# Tuning a minibinder against an OB-fold protein

The target was an OB-fold domain-containing protein from Actinomycetota.

Target sequence: MWFTVEDDLTYLVGSRCADCGAYFFPPVAGGCRNPRCDGQDLQETRLSRRGTVWSYTNACYPPPAPFVAAEPYVPVTLAAVALAEEGLVVLGQVKDLTVDDLEVGMELELTSGPLADGPLVWMWGAAS

Starting binder: GKVTLNVGGKEYEIEAEDAPKVARELLIMLSMISPDSILVIDLNGEQVEAKKDDYESLKRFVEENFSDPDDPEEIYEWLFLQ

Folding the sequences together gives this model.
Amino acid sequence: MWFTVEDDLTYLVGSRCADCGAYFFPPVAGGCRNPRCDGQDLQETRLSRRGTVWSYTNACYPPPAPFVAAEPYVPVTLAAVALAEEGLVVLGQVKDLTVDDLEVGMELELTSGPLADGPLVWMWGAAS
Amino acid sequence: GKVTLNVGGKEYEIEAEDAPKVARELLIMLSMISPDSILVIDLNGEQVEAKKDDYESLKRFVEENFSDPDDPEEIYEWLFLQ
Repeated sequence: MWFTVEDDLTYLVGSRCADCGAYFFPPVAGGCRNPRCDGQDLQETRLSRRGTVWSYTNACYPPPAPFVAAEPYVPVTLAAVALAEEGLVVLGQVKDLTVDDLEVGMELELTSGPLADGPLVWMWGAAS
Repeated sequence: GKVTLNVGGKEYEIEAEDAPKVARELLIMLSMISPDSILVIDLNGEQVEAKKDDYESLKRFVEENFSDPDDPEEIYEWLFLQ
């Protein structure tokens, strides 16, 4: 599981190397992926819930199969969000905002919701 | 060192140590957009809108600076099918 929801707060779950402190997302199995480290002790860790927009776009094409696009297809807003503490950039869908609502450096916050009538998924959302 | 990226007729200098990260993000974004998409990027703290005419320059930057591409279809599955 790459995310959890506790008390209505959404958290991404990544890995952190106990030897060098590097973070990874999605979580990493096996040894540390830092090329300067041969550590083997990767701990699950919750990542920062807020970050700042590095880039954003509207995906005007539906995702490839097996994704079933809505009819009519509505472009999905995507944002690559920088997590400063972790040194990570995490790409995700953006809930309820469009490209007209976004700007570089804007703070976004993790949230979750059902994908259409399907399973719970994590997304970036407006920061409270 | 530094490498350069042209967008909107301007040259932006990117630290060579950061160029692979920028290239990875651009590869992913370029795989998801059409000519009608709006793509906005942070280049050195500046909000830069990439137009259709800039996409070849972005692709060239990616080819020159990225050594380990991820499969864009796996990223789509991760984002949408979780």

Every structure and binding outcome here was computed; none was measured.

## Round 1: D36->E

The binder's loop residue D36, which only grazed the target's C60, became glutamate. For D36->E, the model expected binding to hold. E36 still just brushed C60, so the extra methylene apparently added little here, although the binder's Q82 picked up a hydrogen bond to the target's W122. The starting design remained the template, the best design so far, on which the next change was made.

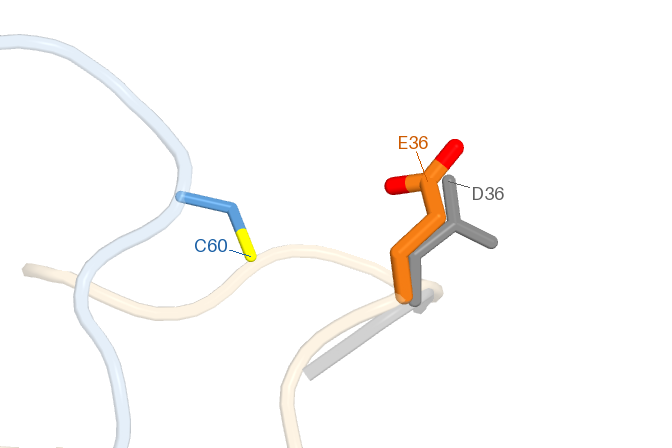
D36->E beside the target's C60, with the old side chain gray, the new one orange and the target blue. In every panel, a dashed line is a polar contact in that particular model; a bond that most other predictions lack is treated as absent in the text.

## Round 2: D53->E and F80->Y

Neither D53 in the binder's helix 2 nor F80 in helix 3 had a steady target contact. Next to the template, the double variant was predicted to bind about equally well. E53 stayed off the interface and Y80 only skimmed the target's P64 and L91, probably too little contact to matter. Neither change was kept.

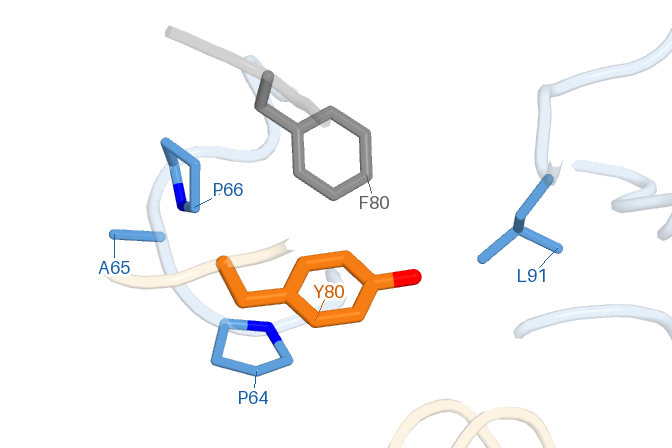
F80->Y near the target's P64 and L91, with the old binder laid onto the new pose.

## Round 3: I38->S and D42->Y

Both positions lay in the binder's strand 3. I38 made backbone hydrogen bonds to the target's T57 and N58 and packed against V99; D42 paired backbones with the target's W54 and rested against W54 and V104. The prediction was that these changes made binding worse, and no reliable complex emerged. Serine may have given up useful hydrophobic packing, or tyrosine may have crowded the strand's end. Both were dropped.

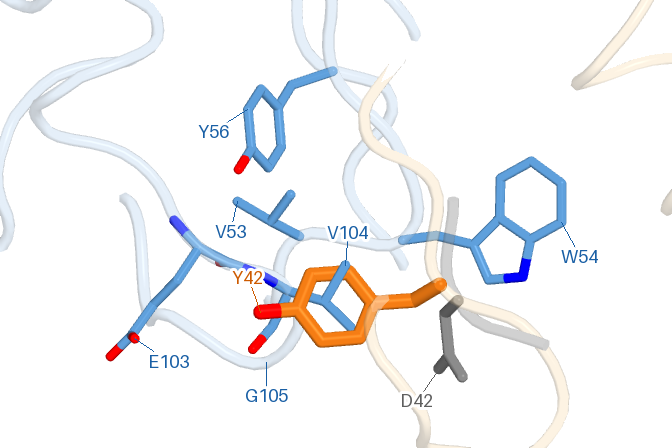
D42->Y near the target's W54 and V104, with the variant laid onto the earlier design's pose.

## Round 4: D42->E

This time the binder's D42, beside the target's W54 and V104, changed alone. The model expected binding to stay level. E42 retained the backbone hydrogen bond and both packing contacts, while the binder's Q82 settled against the target's W2. A main-chain bond plausibly cared little about a slightly longer acidic side chain. The template kept D42.

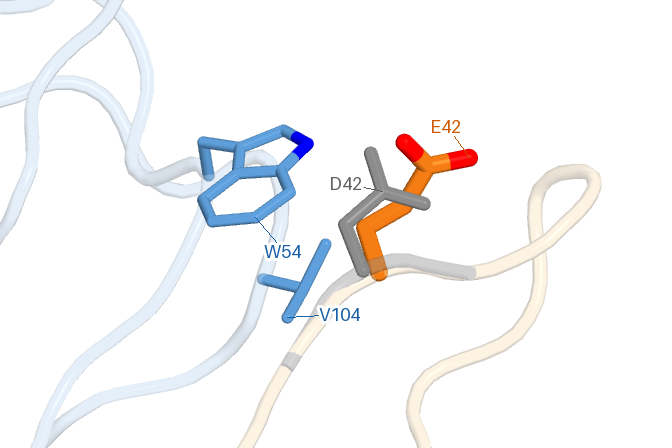
D42->E beside the target's W54 and V104.

## Round 5: E25->N

E25, in the binder's helix 1, lay against the target's W54. Compared with the template, the E25->N variant was predicted to bind better, and it became the new template.

N25 still packed against W54. Elsewhere, the binder's K21 gained a hydrogen bond to the backbone of the target's G87, and its I28 and Y76 met the target's L91 and F67, respectively. Binder M32 lost its contact with L91, as did binder Q47 with the target's E103. Partly burying a carboxylate is costly, so a shorter, neutral amide may have suited this largely hydrophobic patch better.

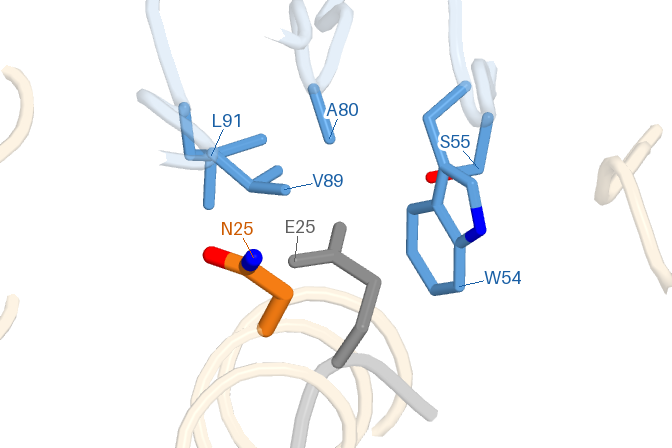
E25->N among the target's W54, V89 and L91.

## Round 6: P72->I and Y76->F

In a binder loop, P72 grazed the target's P64 and A65, while Y76 leaned on the target's F67. Together the changes made no real difference to predicted binding. I72 had no steady contact, and F76 packed against P64 instead. The loop seemed to have traded one modest contact for another, and the template stood.

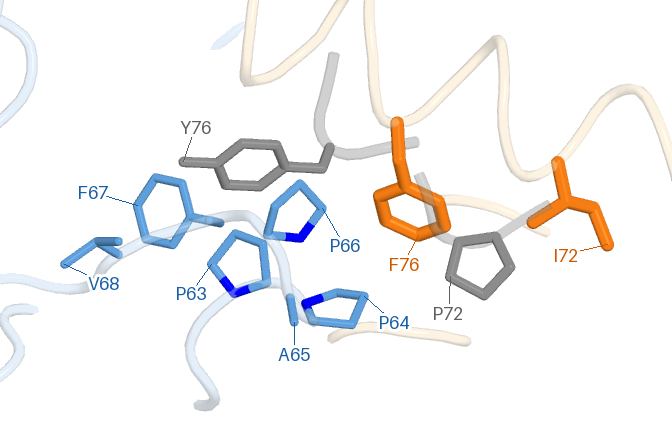
P72->I and Y76->F near the target's P64, A65 and F67.

## Round 7: V40->F and I41->A

In the binder's strand 3, V40 paired backbones with the target's Y56 and packed against it, while I41 touched the target's W54 and S55. The model expected binding to fall sharply and could not place the variant with confidence. Phenylalanine may have been too bulky, and alanine would have removed packing and favored a strand less, but the effects could not be separated. Neither was carried forward.

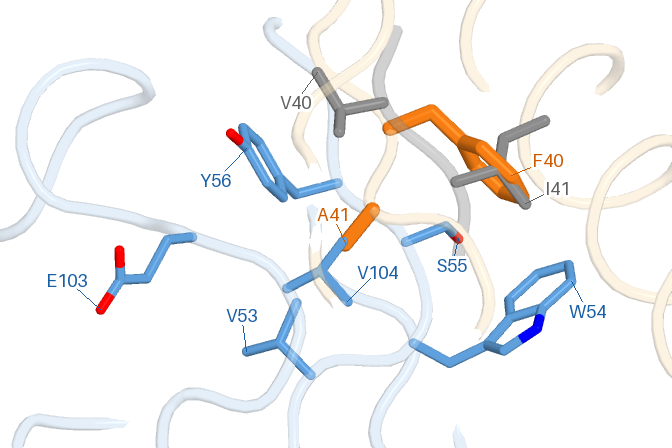
V40->F and I41->A near the target's W54, S55 and Y56, with the variant laid onto the earlier design's pose.

## Round 8: Y76->L

The binder's Y76, the loop residue against the target's F67, became leucine. This variant was predicted to bind about as well as the template, which stayed in place. L76 merely brushed the target's P64, suggesting that the aromatic contact with F67 had contributed little.

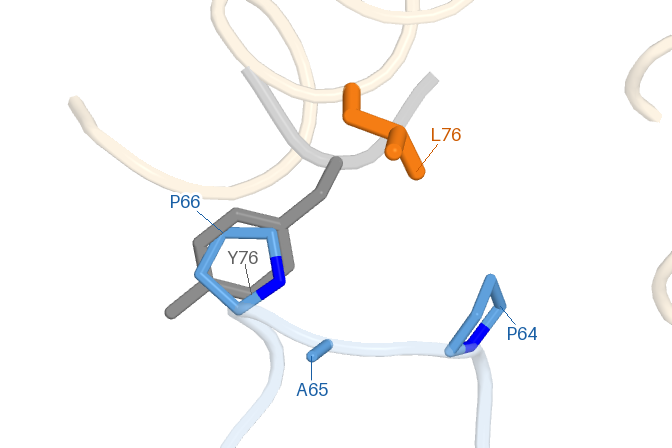
Y76->L near the target's P64, A65 and P66, with the old binder laid onto the new pose.

## Round 9: M32->F

M32, at the end of the binder's helix 1, packed against the target's A59 and L78 and shared backbone hydrogen bonds with C60 and Y61. By the model's account, M32->F improved binding, and it joined the template.

F32 packed against L78. The binder's Y76 exchanged its contact with the target's F67 for a hydrogen bond to the P64 backbone, and binder K21 lost its bond to the target's G87. These contacts did not explain the gain, though a rigid ring may have filled the hydrophobic space better than flexible methionine.

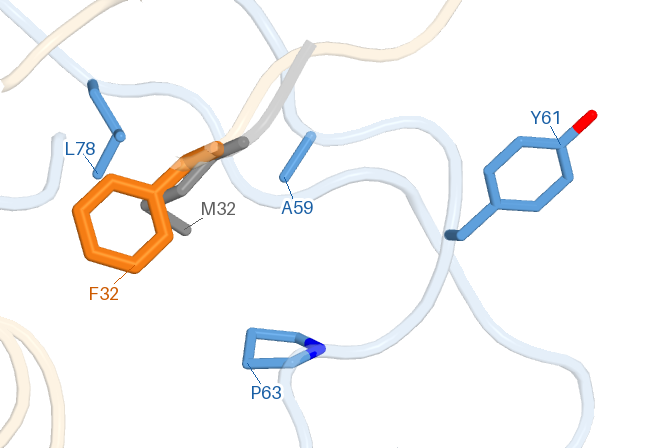
M32->F among the target's A59, Y61, P63 and L78.

## Round 10: S37->F and V40->E

The binder's loop residue S37 hydrogen-bonded to the backbone of the target's N58. Binder V40 made backbone bonds to the target's S55 and Y56 and packed against Y56. For this pair, the model expected a large drop in binding and found no convincing pose. Losing the serine hydroxyl or putting a charge against a nonpolar surface could each have disrupted strand pairing. Both changes were discarded.

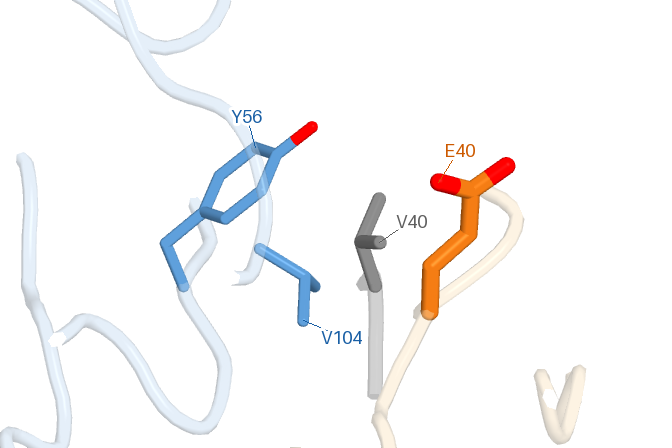
V40->E beside the target's Y56 and V104.

## Round 11: L39->K and F80->Y

The binder's L39, in strand 3, lightly touched the target's S55, Y56 and T57. Its F80 by now packed against the target's P63, F67, L78 and Q93. Next to the template, the variant was predicted to bind far worse, with no trustworthy pose, and was set aside. F80->Y had been tolerated in round 2, casting suspicion on the lysine, which may have destabilized the binder's own packing. F80 had different surroundings then, however, so this remained an inference.

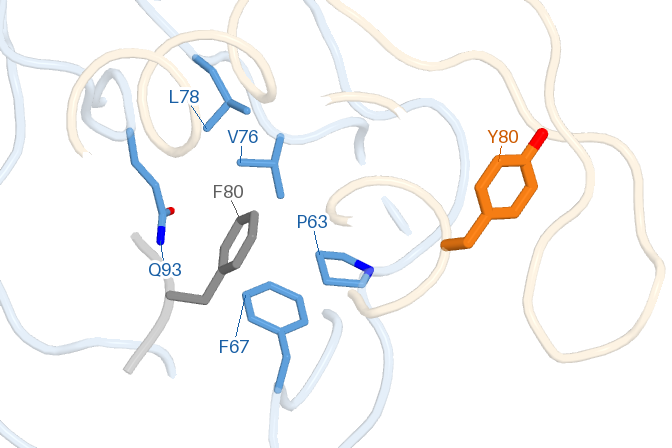
F80->Y near the target's P63, F67, L78 and Q93, with the variant laid onto the earlier design's pose.

## Round 12: V22->F and Q47->W

V22 in the binder's helix 1 touched the target's W54. Q47 in its strand 4 packed against the target's V104 and hydrogen-bonded to that residue's backbone. These changes made predicted binding much worse and were not kept.

F22 still met W54, and W47 lay against the target's E103 and V104 without the hydrogen bond. The binder's I38, Y76 and F80 lost contacts with the target's V99, P64 and L78, respectively. One or both large rings may have pushed the binder out of position.

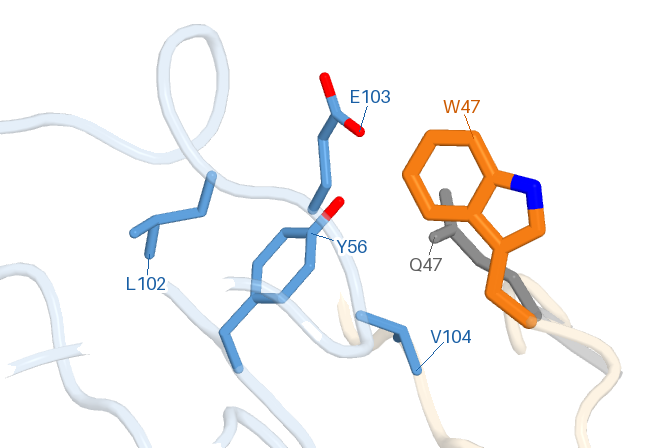
Q47->W near the target's Y56, E103 and V104.

## Round 13: M29->R and V40->I

M29, in the binder's helix 1, nestled against the target's S55, Y56, T57 and L91, while binder V40 paired with Y56. The model expected binding to fall steeply, and no dependable pose was found. Since valine to isoleucine was a small step, the likelier cause was a large, charged arginine in a snug site, though it was not tested alone. The template was unchanged.

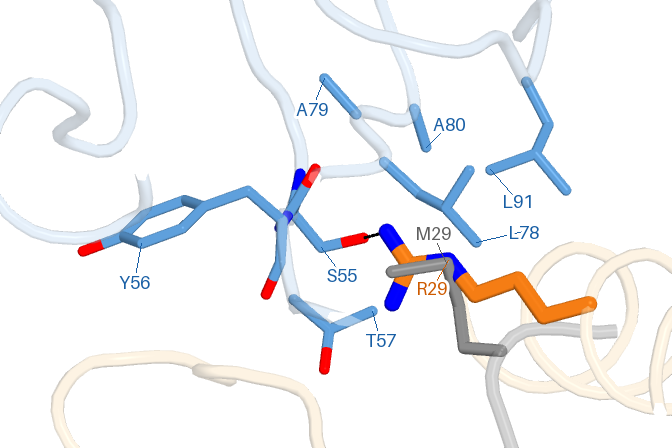
M29->R among the target's S55, Y56, T57 and L91.

## Round 14: M29->I and Y76->K

The binder's M29, in that same site, changed together with Y76, which now packed against the target's P63 and P64 and hydrogen-bonded to the P64 and F67 backbones. The variant was predicted to bind better than the template and replaced it.

I29 kept methionine's partners, while K76 had no steady contact. The binder's L26 and F32 gained packing against the target's W54 and L91, respectively. Its L79 let go of the target's G92 and Q93, and its F80 of L78. Compact, hydrophobic isoleucine may have seated helix 1 better, but a contribution from the lysine could not be excluded.

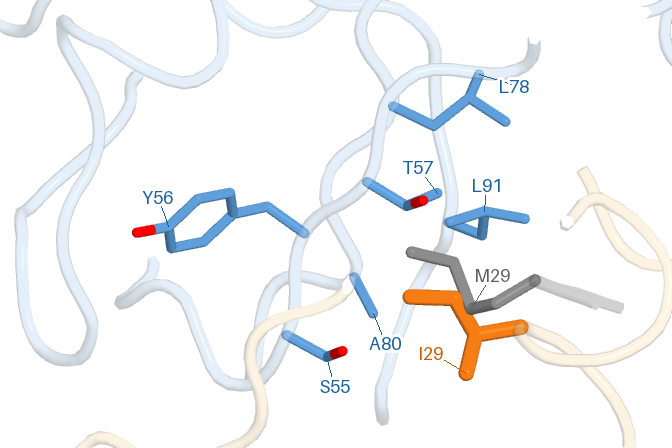
M29->I among the target's S55, Y56, T57 and L91.

## Round 15: Q47->K and I75->P

The binder's Q47 lay against the target's E103 and V104, hydrogen-bonding to the V104 backbone; its loop residue I75 had no lasting contact. The computed verdict was that the pair strengthened binding, so both entered the template.

K47 kept the packing and replaced the hydrogen bond with a salt bridge to E103. P75 stayed off the target, and the binder's Q82 gained contacts with the target's V68 and V121. Charge pairing was the most direct explanation, although proline might also have helped by stiffening the loop.

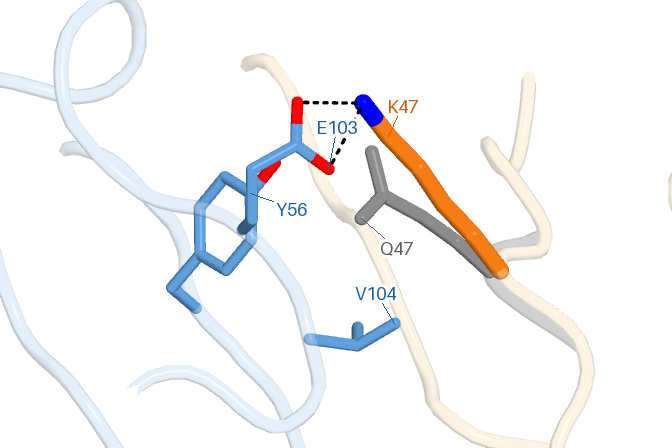
Q47->K beside the target's Y56, E103 and V104.

## Round 16: V40->M and Q82->K

The binder's V40 still ran alongside the target's S55 and Y56. Its terminal Q82 touched the target's F67, V68, L115 and V121, with a hydrogen bond to the V68 backbone. The model expected binding to hold, and the template stayed.

M40 preserved valine's backbone bonds and packing, suggesting room for a flexible nonpolar side chain. K82 moved to the target's W2, as did binder W78, while binder F80 regained the target's L78 and Q93. The tail apparently had several comparable resting places.

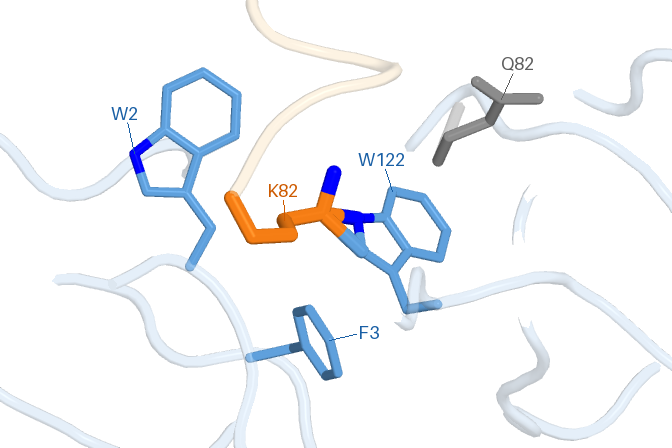
Q82->K near the target's W2, F3 and W122, with the old binder laid onto the new pose.

## Round 17: L79->A and F80->Y

In the binder's helix 3, L79 touched the target's W2 and P66, while F80 touched the target's W2 and P26 and made a backbone hydrogen bond to W122. The variant was predicted to bind about as well as the template and was not adopted. A79 kept W2, Y80 met the target's P26 and L91, and binder Q82 lost its bond to the target's V68. Again, the shifting C-terminal contacts seemed to matter little.

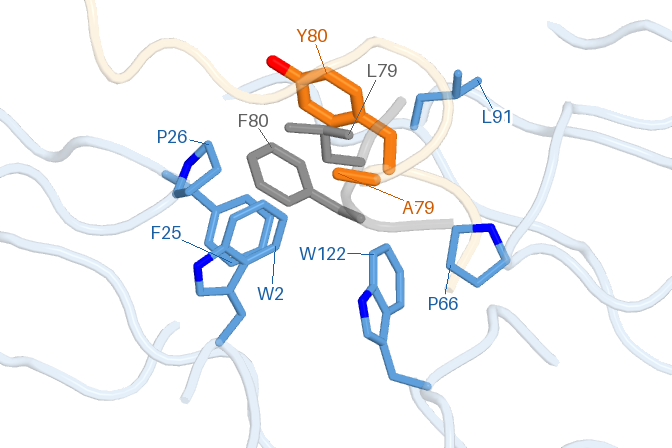
L79->A and F80->Y near the target's W2, P26, P66 and L91.

## Round 18: I28->L and D36->E

I28 in the binder's helix 1 packed against the target's L91, and its loop residue D36 grazed the target's C60. Together these changes improved predicted binding, and both were kept.

L28 only brushed L91, but E36 packed against the target's C60 and Y61 and hydrogen-bonded to Y61. Binder Q82 lost the target's F67, V68 and V121. Glutamate's longer reach plausibly helped, yet it had made no difference in round 1, so any benefit probably depended on L28 or the intervening changes.

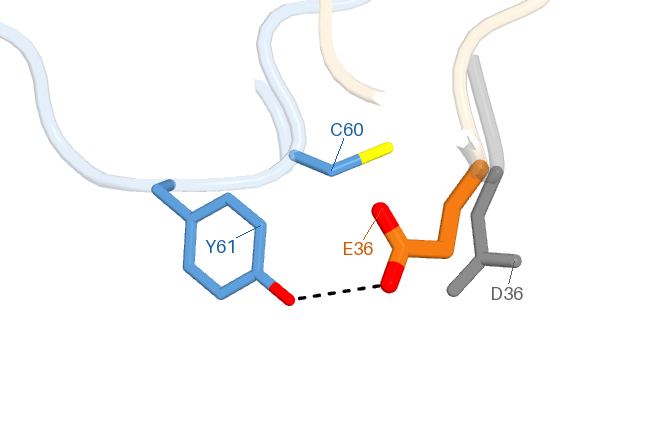
D36->E beside the target's C60 and Y61.

## What the predictions favored

The round 18 design was the best overall, with a confidently modelled interface and far better predicted binding than the start. It carried E25->N, I28->L, M29->I, M32->F, D36->E, Q47->K, I75->P and Y76->K.

Final binder: GKVTLNVGGKEYEIEAEDAPKVARNLLLILSFISPESILVIDLNGEKVEAKKDDYESLKRFVEENFSDPDDPEEPKEWLFLQ

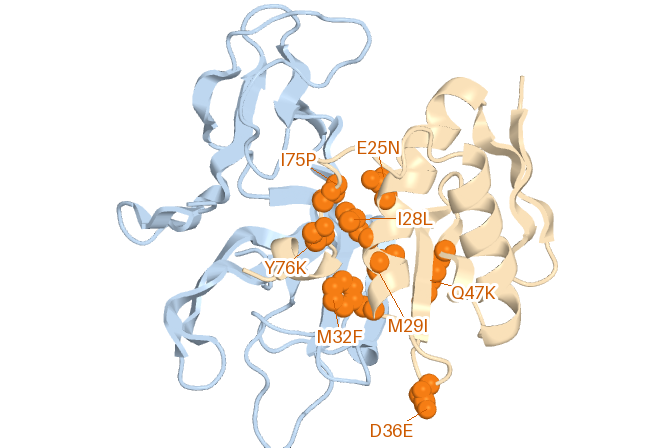
The final complex, with the target pale blue, the binder pale orange and the side chains that differed from the start as orange spheres.

The predictions favored a binder whose strand 3 hydrogen-bonded along the target's W54 to N58 through the backbones of I38, V40 and D42, supported by S37 and I41. Position 40 suited valine or methionine, and position 42 took either acid. Alongside it, helix 1 did best with a neutral amide at 25 and hydrophobic L26, I29 and F32 covering the target's W54, L78 and L91. At the edges, the best design used long polar side chains, with K47 pairing with the target's E103 and E36 reaching the target's Y61.

The changes to avoid, all tested only in pairs, were new charges at binder positions 29, 39 or 40, large aromatics at 22, 37, 40, 42 or 47, and smaller side chains at 38 or 41. Contacts from binder position 76 onward came and went, so the predictions favored protecting the paired strand and the hydrophobic helix face ahead of tuning the tail.